# Designing an antibody Fv against a Haloferacales response regulator receiver domain-containing protein

Target sequence: MTEGDALILAVASRSRNLELMTKLLDEAGYRVLTADDIDEFDELLQEADGVSLTVLDIDGFTGEIWDRCERLQSLDVPILVLAKRLSSEVRQKALSLGARQLLEKPVRKGELRQSVQSLVAVQRPSE

Starting heavy (HC) and light (LC) chains, each numbered sequentially: VH: EVQLVQSGAEVKKPGSSVKVSCKASGGRMRKYVVSWVRQAPGQGLEWMGAIIPISDKTNYAQKFQGRVTITADESTSTAYMELSSLRSEDTAVYYCARAYYGLFYLKYWGQGTLVTVSS VL: NFMLTQPHSVSESPGKTVTISCTRSSGPIGRYGIQWYQQRPGSAPTTVIYENKNRRSGVPDRFSGSIDSSSNSASLTISGLKTEDEADYYCQSADGRKLILVFGGGTKLTVL

Folding the sequences together gives this model.
């Protein structure tokens, strides 16, 4: 587990879910950037360097969220997708755009923490 | 796009307290870390402390521990810094500044508040 | 904790290049980002470089930031110096999740 160095981008359209996710990641020792709309997501992608993982809750966003997954893939930023329903269409789209893992909500806190830890450990910082 | 507006200049007596406000015109407060930085006349920038509103965590520079209290009120988008037991060497311009939580770059700065401590 | 050390002053002629150093006393330089702020007299500081090398929007590309791990230092380089670049410059970094920010002592840049 890379504590203190890993920067996580947490994205969720529902502020309550974003707050809960942020508190969990903060307690686990990560630095956390948060976005609850597409414009804020775009701004953070432009300004932040060295994002180790994006935790993306897709519920409540329109299809434009997939354009942002494309941007993350081009930046070699791993993606953990959360969704209320992981239909075969959603699963296929997320994986084609580089999602490293998909979790169907509700996600237990321990499961989320372990998935994040595993995905961050694969992404080794160069500096 | 985010503007930070601080309260006006103050003149204080030694031993008293000052509370400086910092109101933001944009951006949700809970997305940022608010730092307070002071600058004595002719001197450099000195970080005093910060608050993370989403987690209610505060941290203060050791020099100010016990004398400084930093708070935030999300409903008014206003952060406050209170410095107690004022001395003449506390005469300075006090700045608030915001960084996105997770980053340490102070992106937005207030205009500064001059606090003068004199008897 | 750590300190960031800057030269007290530097000077150079218009059109030339100047480099301002920032040395970290302990822990790796750049790990949590090195920021550079410009401050003109009577004004609040403004960001010129963030996260080691990124220019803030509106900052001319003649400003650049770099990291040298071997000397554990960061540098702000300003090429094509203009008289308007005359200001105080501060580097700043952080100490991880402790929310502790540290400023360098500042460097007065004089453009002769």
């Amino acid at each position: 587990m890379t504590e203190g160095d890993a920067l996580i981008l947490a994205v969720a359209s529902r502020s309550r879910n974003l707050e809960l996710m942020t508190k969990l990641l903060d307690e686990a020792g990560y630095r956390v950037l948060t976005a609850d709309d597409i414009d804020e997501f775009d701004e953070l992608l432009q300004e932040a360097d060295g994002v180790s993982l994006t935790v993306l809750d897709i519920d409540g966003f329109t299809g434009e969220i997939w354009d942002r997954c494309e941007r993350l893939q081009s930046l070699d930023v791993p993606i953990l997708v959360l969704a209320k329903r992981l239909s075969s269409e959603v699963r296929q789209k997320a994986l084609s755009l580089g999602a490293r893992q998909l979790l169907e909500k509700p996600v237990r806190k321990g499961e989320l923490r372990q998935s994040v830890q595993s995905l961050v450990a694969v992404q080794r910082p160069s500096e | 796009e985010v503007q930070l507006v601080q309260s006006g200049a103050e003149v204080k007596k030694p031993g008293s307290s000052v509370k400086v406000s910092c109101k933001a015109s944009g951006g949700r407060m809970r997305k940022y870390v608010v730092s307070w930085v002071r600058q004595a006349p002719g001197q450099g920038l000195e970080w005093m402390g910060a608050i993370i509103p989403i987690s209610d965590k505060t941290n203060y520079a050791q020099k100010f521990q016990g004398r400084v209290t930093i708070t935030a009120d999300e409903s008014t988008s206003t952060a406050y810094m209170e410095l107690s037991s004022l001395r003449s060497e506390d005469t300075a311009v006090y700045y608030c500044a915001r960084a996105y939580y997770g980053l340490f770059y102070l992106k937005y700065w207030g205009q500064g508040t001059l606090v003068t401590v004199s008897s | 904790n750590f300190m960031l050390t800057q030269p007290h002053s530097v000077s150079e002629s218009p059109g030339k290049t100047v480099t301002i150093s920032c040395t970290r006393s302990s822990g790796p330089i750049g790990r949590y980002g090195i920021q550079w702020y410009q401050q003109r007299p009577g004004s609040a500081p403004t960001t010129v470089i963030y996260e080691n090398k990124n220019r803030r929007s509106g900052v001319p590309d003649r400003f650049s930031g770099s990291i040298d791990s071997s000397s554990n230092s960061a540098s702000l380089t300003i090429s094509g110096l203009k008289t308007e670049d005359e200001a105080d410059y501060y580097c700043q970094s952080a100490d991880g999740r402790k929310l502790i920010l540290v400023f360098g002592g500042g460097t007065k840049l004089t453009v002769l």

Every structure and binding effect described here is predicted rather than measured.

## 1. HC K57R, LC I29K and LC Y50L

Should HC K57R, LC I29K and LC Y50L go into affinity maturation? Yes; they are predicted to boost binding, and this variant becomes the parent sequence. HC Arg57 preserves the salt bridge to target Asp26, LC Leu50 rests against target Glu47 as tyrosine did, and LC position 29 still makes no lasting contact. HC Leu103 gains target Ala48, while HC Arg30 loses its bridge to target Asp36. These contacts do not clearly explain the gain.

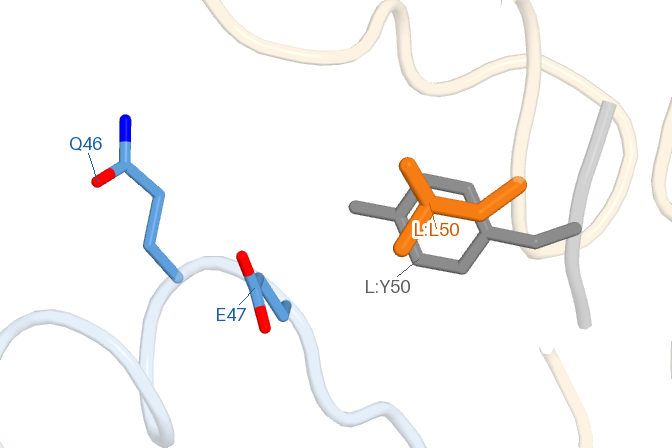
LC Y50L beside target Gln46 and Glu47, with the old side chain gray, the new one orange and target residues blue. Dashes in these pictures mark polar contacts in a single prediction; only those that persist from model to model count as bonds in the text.

## 2. HC R30E, HC Y100F and LC R31M

Do HC R30E, HC Y100F and LC R31M improve binding, or are they a liability? They are a predicted liability, so the parent sequence stays. Replacing the HC and LC arginines removes salt bridges to target Glu19 and Asp5, respectively. HC Phe100 still meets target Leu44 but lacks the hydroxyl that bonded to target Glu43. Leaving these acids unpartnered probably accounts for the loss.

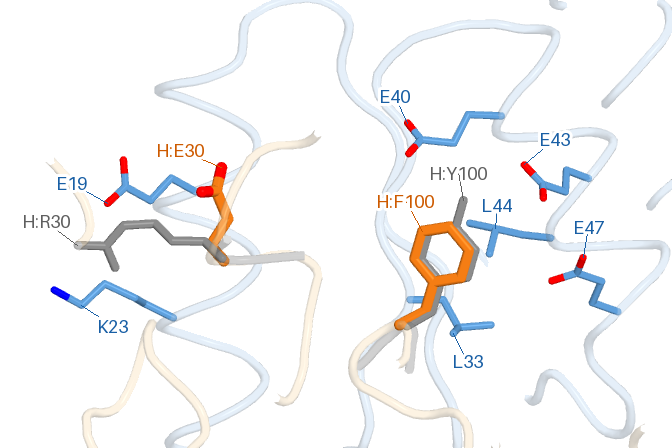
HC Y100F and R30E with target Glu19, Lys23, Glu43 and Leu44.

## 3. HC Y101R and LC L50Y

What's the call on HC Y101R with LC L50Y: keep, cut, or indifferent? Cut; modelled binding worsens. HC Tyr101 hydrogen-bonds to target Asp26 and lies against target Val32, whereas arginine only grazes target Thr22. LC position 50 touches target Glu47 either way. The pose shifts too, suggesting that the ring helps seat the antibody.

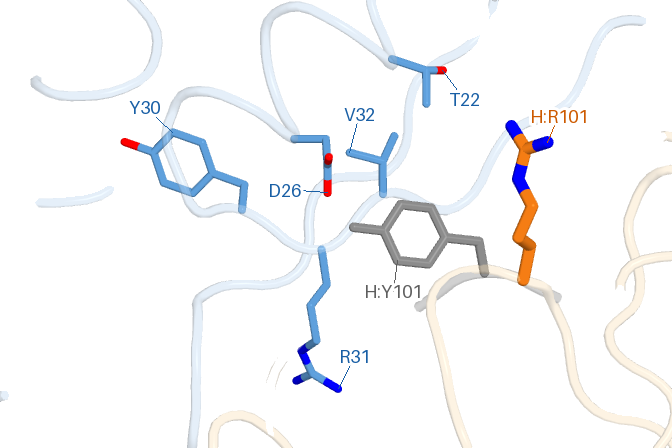
HC Y101R with target Thr22, Asp26 and Val32.

## 4. HC S55L and LC G96Y

What's the verdict on HC S55L with LC G96Y? Favourable: predicted binding improves, and both join the parent sequence. HC Leu55 trades serine's hydrogen bond to target Asp26 for packing against that residue and target Lys23. LC Tyr96 lies against target Arg31, where glycine had no stable contact. Both plausibly help by burying more surface.

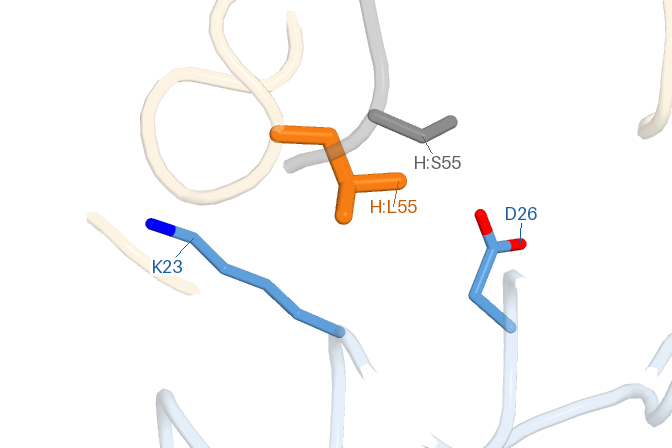
HC S55L with target Lys23 and Asp26.

## 5. HC G102A and LC Y96N

Is HC G102A with LC Y96N neutral for binding? No, it is computed to be detrimental, and is dropped. HC Ala102 keeps glycine's backbone hydrogen bond to target Arg31 and adds packing along target Arg31, Val32 and Leu33. LC Asn96, however, only brushes target Arg31. Losing the ring may outweigh the added contact, or the new methyl may fit poorly.

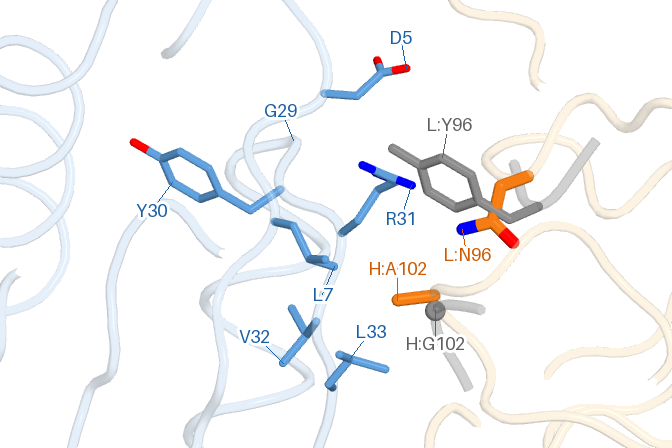
HC G102A and LC Y96N with target Arg31, Val32 and Leu33.

## 6. HC F104L and LC R31H

Where does HC F104L with LC R31H stand relative to the parent sequence? Level in predicted binding, so it is not adopted. Neither side chain at HC position 104 holds the target steadily, and LC His31 gives up only a glancing touch on target Thr2.

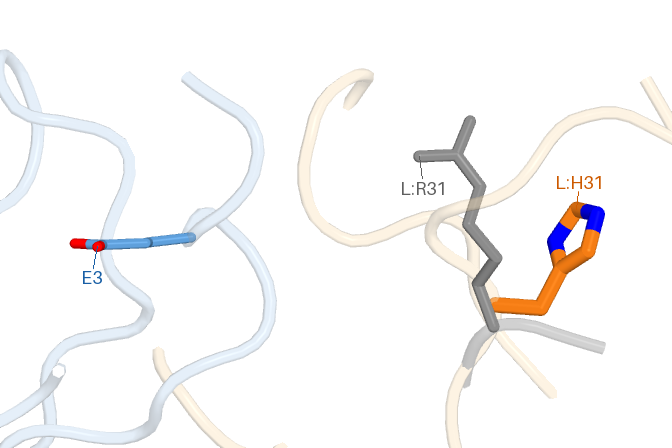
LC R31H near target Glu3.

## 7. HC Y32K and LC E51I

Should HC Y32K and LC E51I go forward? No; they are predicted to undermine binding severely. In the parent sequence, HC Tyr32 hydrogen-bonds to target Glu40, and LC Glu51 forms a salt bridge with target Arg31. Isoleucine cannot supply that charge, but the variant cannot be placed reliably on the target, so its contacts are unknown.

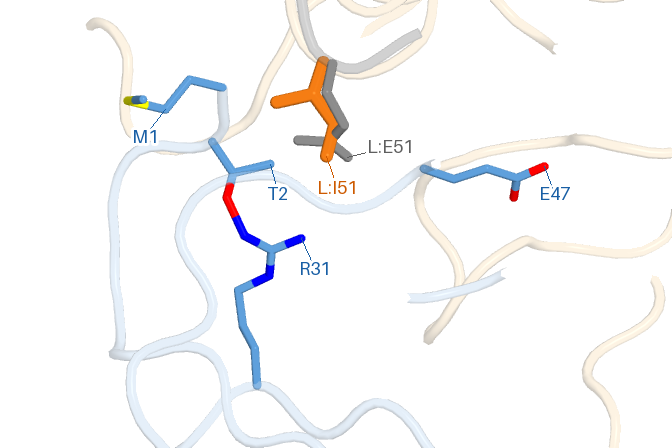
LC E51I laid onto the parent sequence's pose, with target Arg31 and Glu47.

## 8. HC I54L, HC Y101H and LC Y96R

Are HC I54L, HC Y101H and LC Y96R an improvement or a liability? A large predicted liability, and none is kept. HC Leu54 covers target Glu19 and Thr22 as isoleucine did. LC Arg96 stays against target Arg31, adding bonds to target Asp26 and the target Tyr30 backbone. HC His101 loses the hydrogen bond to target Asp26 and scarcely reaches target Val32. The smaller ring is a plausible cause, as is putting two arginines together.

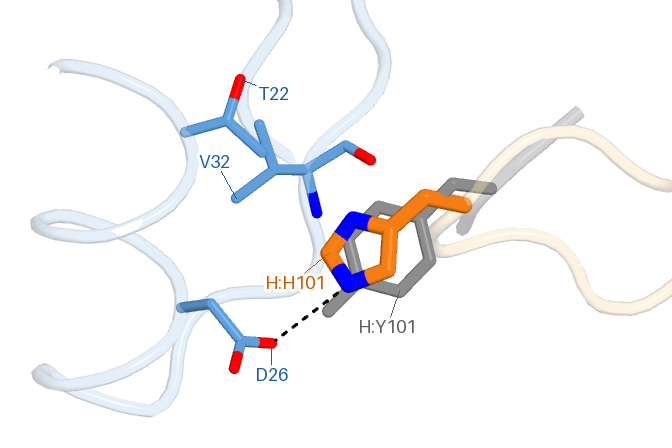
HC Y101H with target Thr22, Asp26 and Val32.

## 9. HC Y100P and LC Y32L

Keep, cut, or indifferent on HC Y100P with LC Y32L? Cut; expected binding worsens. HC Pro100 retains target Leu44 but gives up tyrosine's contacts with target Glu40 and Glu43, including the hydrogen bond to the latter. LC position 32 has no stable contact either way, so proline is the likelier culprit.

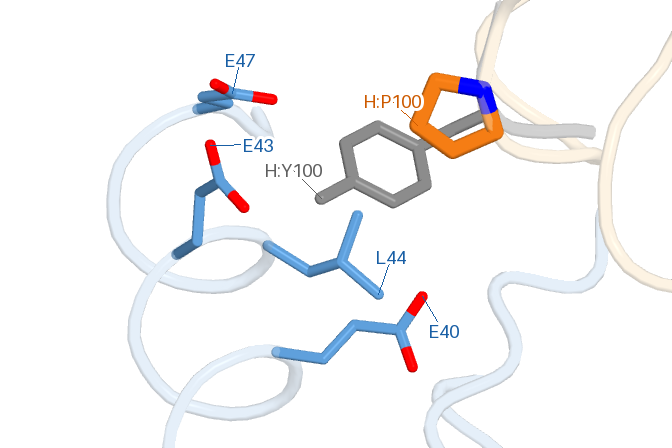
HC Y100P with target Glu40, Glu43 and Leu44.

## 10. HC Y101W and LC N54S

What's the verdict on HC Y101W with LC N54S? Neutral: predicted binding is about the same, and the parent sequence stays. HC Trp101 still covers target Val32 but loses the hydrogen bond to target Asp26. LC Ser54 drops the bond to the target Glu47 backbone and skims target Asp49. A large aromatic at HC position 101 may therefore matter more than its hydroxyl.

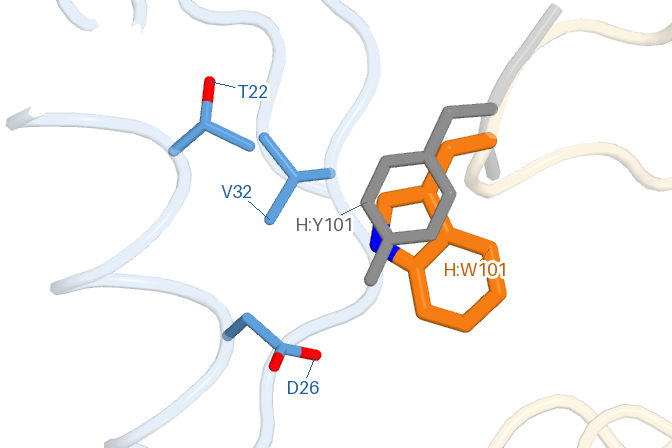
HC Y101W with target Thr22, Asp26 and Val32.

## 11. HC I54A, HC K107R and LC L50N

Are HC I54A, HC K107R and LC L50N neutral together? No, they weaken modelled binding and are discarded. HC Ala54 no longer reaches target Glu19 and Thr22. HC Arg107 bridges only to target Glu47, where lysine also held target Glu43, and LC Asn50 loses most of leucine's contact with target Glu47. Any of these losses could contribute.

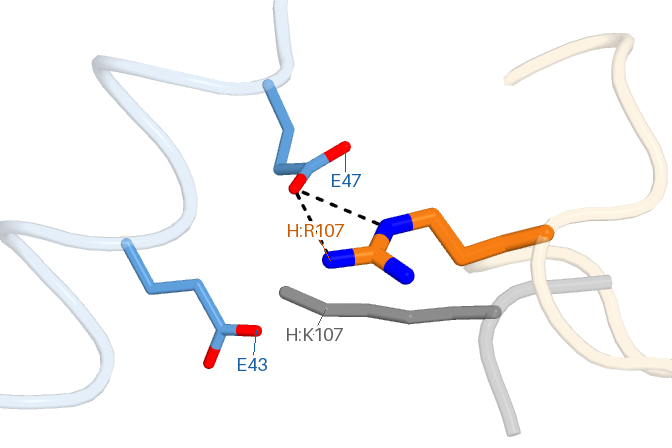
HC K107R with target Glu43 and Glu47.

## 12. LC N54L and LC R97S

Where do LC N54L and LC R97S leave us relative to the parent sequence? Behind in predicted binding, so neither is retained. LC Leu54 exchanges the hydrogen bond to the target Glu47 backbone for contact with target Asp49, probably a poor partner for a hydrocarbon. LC Ser97 loses arginine's salt bridge to target Asp5 and its hold on target Gly29.

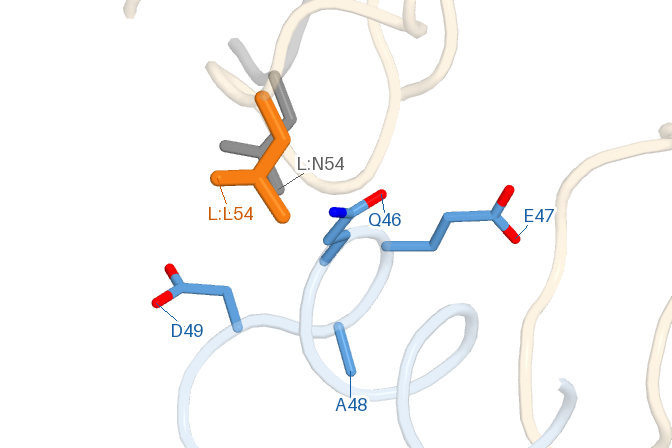
LC N54L with target Glu47, Ala48 and Asp49.

## 13. HC R30H and HC L103E

Do HC R30H and HC L103E belong in affinity maturation? No; computed binding falls sharply. HC His30 loses the salt bridge to target Glu19. HC Leu103 nestles against target Leu33 and Ala48, whereas glutamate abandons that nonpolar patch and brings negative charge near target Glu47. Repulsion may explain why LC Leu50 and LC Asn54 also lose hold of that residue.

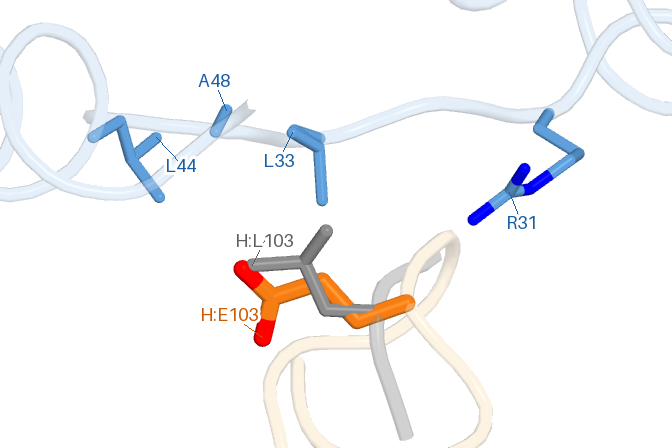
HC L103E with target Leu33, Leu44 and Ala48.

## 14. HC V34F and LC Y96F

Do HC V34F and LC Y96F help binding or hinder it? They are predicted to help, and both enter the parent sequence. LC Phe96 lies against target Arg31 as tyrosine did, so the hydroxyl appears dispensable. HC position 34 makes no lasting target contact before or after. The contacts leave this gain unexplained.

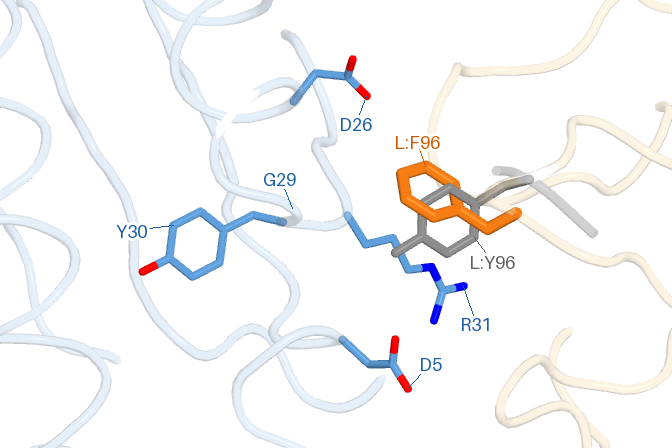
LC Y96F with target Gly29, Tyr30 and Arg31.

## 15. HC P53L and HC F104L

Your call on HC P53L with HC F104L: keep, cut, or indifferent? Keep; modelled binding improves, making this the parent sequence. Neither position engages the target steadily, before or after. However, HC Lys31 and HC Gly102 gain hydrogen bonds to the target backbone at Thr34 and Val32, respectively, while some other contacts lapse. HC F104L was part of neutral variant 6, hinting that removing proline lets the loops settle differently, though no variant isolates this.

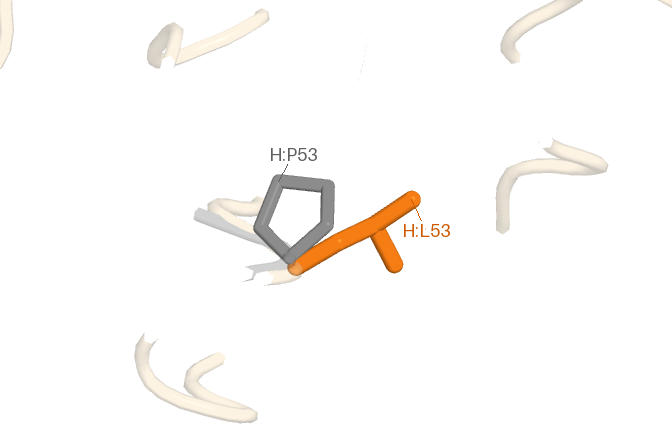
HC P53L, with no target residue close enough to draw.

## 16. HC Y101H and LC F96Y

Is HC Y101H with LC F96Y a neutral change? No, it is predicted to be detrimental, and is left out. HC His101 leaves target Asp26 for target Val32, bonding to its backbone. LC Tyr96 keeps target Arg31 but loses target Tyr30. HC Lys31 and HC Gly102 also lose hydrogen bonds, so the disturbance seems to spread beyond the mutations.

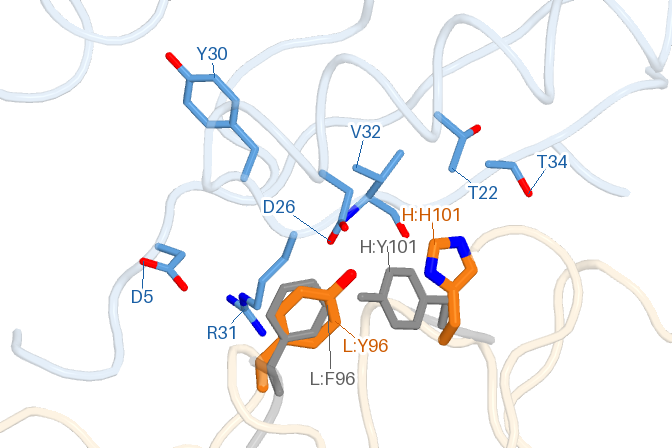
LC F96Y and HC Y101H with target Asp26, Tyr30, Arg31 and Val32.

## The resulting design

Variant 15 is the best overall, with far better predicted binding than the start. It carries HC V34F, P53L, S55L, K57R and F104L, plus LC I29K, Y50L and G96F.

Final sequence: VH: EVQLVQSGAEVKKPGSSVKVSCKASGGRMRKYVFSWVRQAPGQGLEWMGAIILILDRTNYAQKFQGRVTITADESTSTAYMELSSLRSEDTAVYYCARAYYGLLYLKYWGQGTLVTVSS VL: NFMLTQPHSVSESPGKTVTISCTRSSGPKGRYGIQWYQQRPGSAPTTVILENKNRRSGVPDRFSGSIDSSSNSASLTISGLKTEDEADYYCQSADFRKLILVFGGGTKLTVL

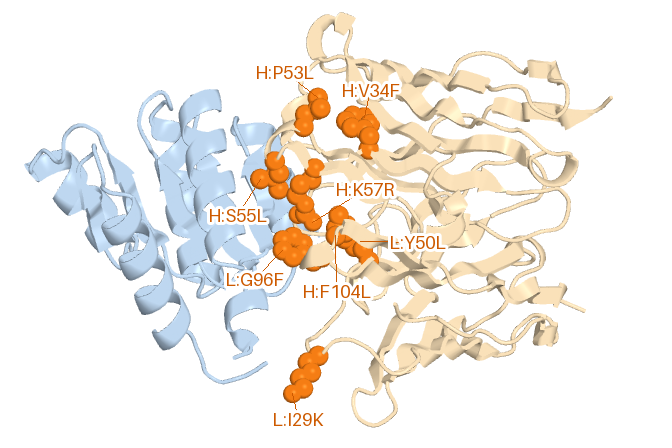
The final complex, with the target pale blue, the binder pale orange and side chains that differ from the start as orange spheres.

## What does this target want?

Because mutations come in groups, preferences at single positions are inferences. The predictions favor positive charges and hydrogen-bond donors facing the target's acids: HC Arg30 at Glu19, HC Lys31 at Asp36 and Glu40, HC Tyr32 at Glu40, HC Tyr100 at Glu43, and HC Lys107 at Glu43 and Glu47. Target Arg31 suits an acid, LC Glu51, and an aromatic ring, LC Phe96.

They also favor a large aromatic at HC position 101, glycine at HC position 102, and aliphatic packing: HC Leu103 on target Leu33, HC Ile54 and Leu55 along the target helix from Glu19 to Asp26, and LC Leu50 against target Glu47.

They argue against acids at HC positions 30 and 103, histidine or arginine at HC position 101, removing the HC Tyr100 hydroxyl, and shortening HC Ile54 or LC Arg97.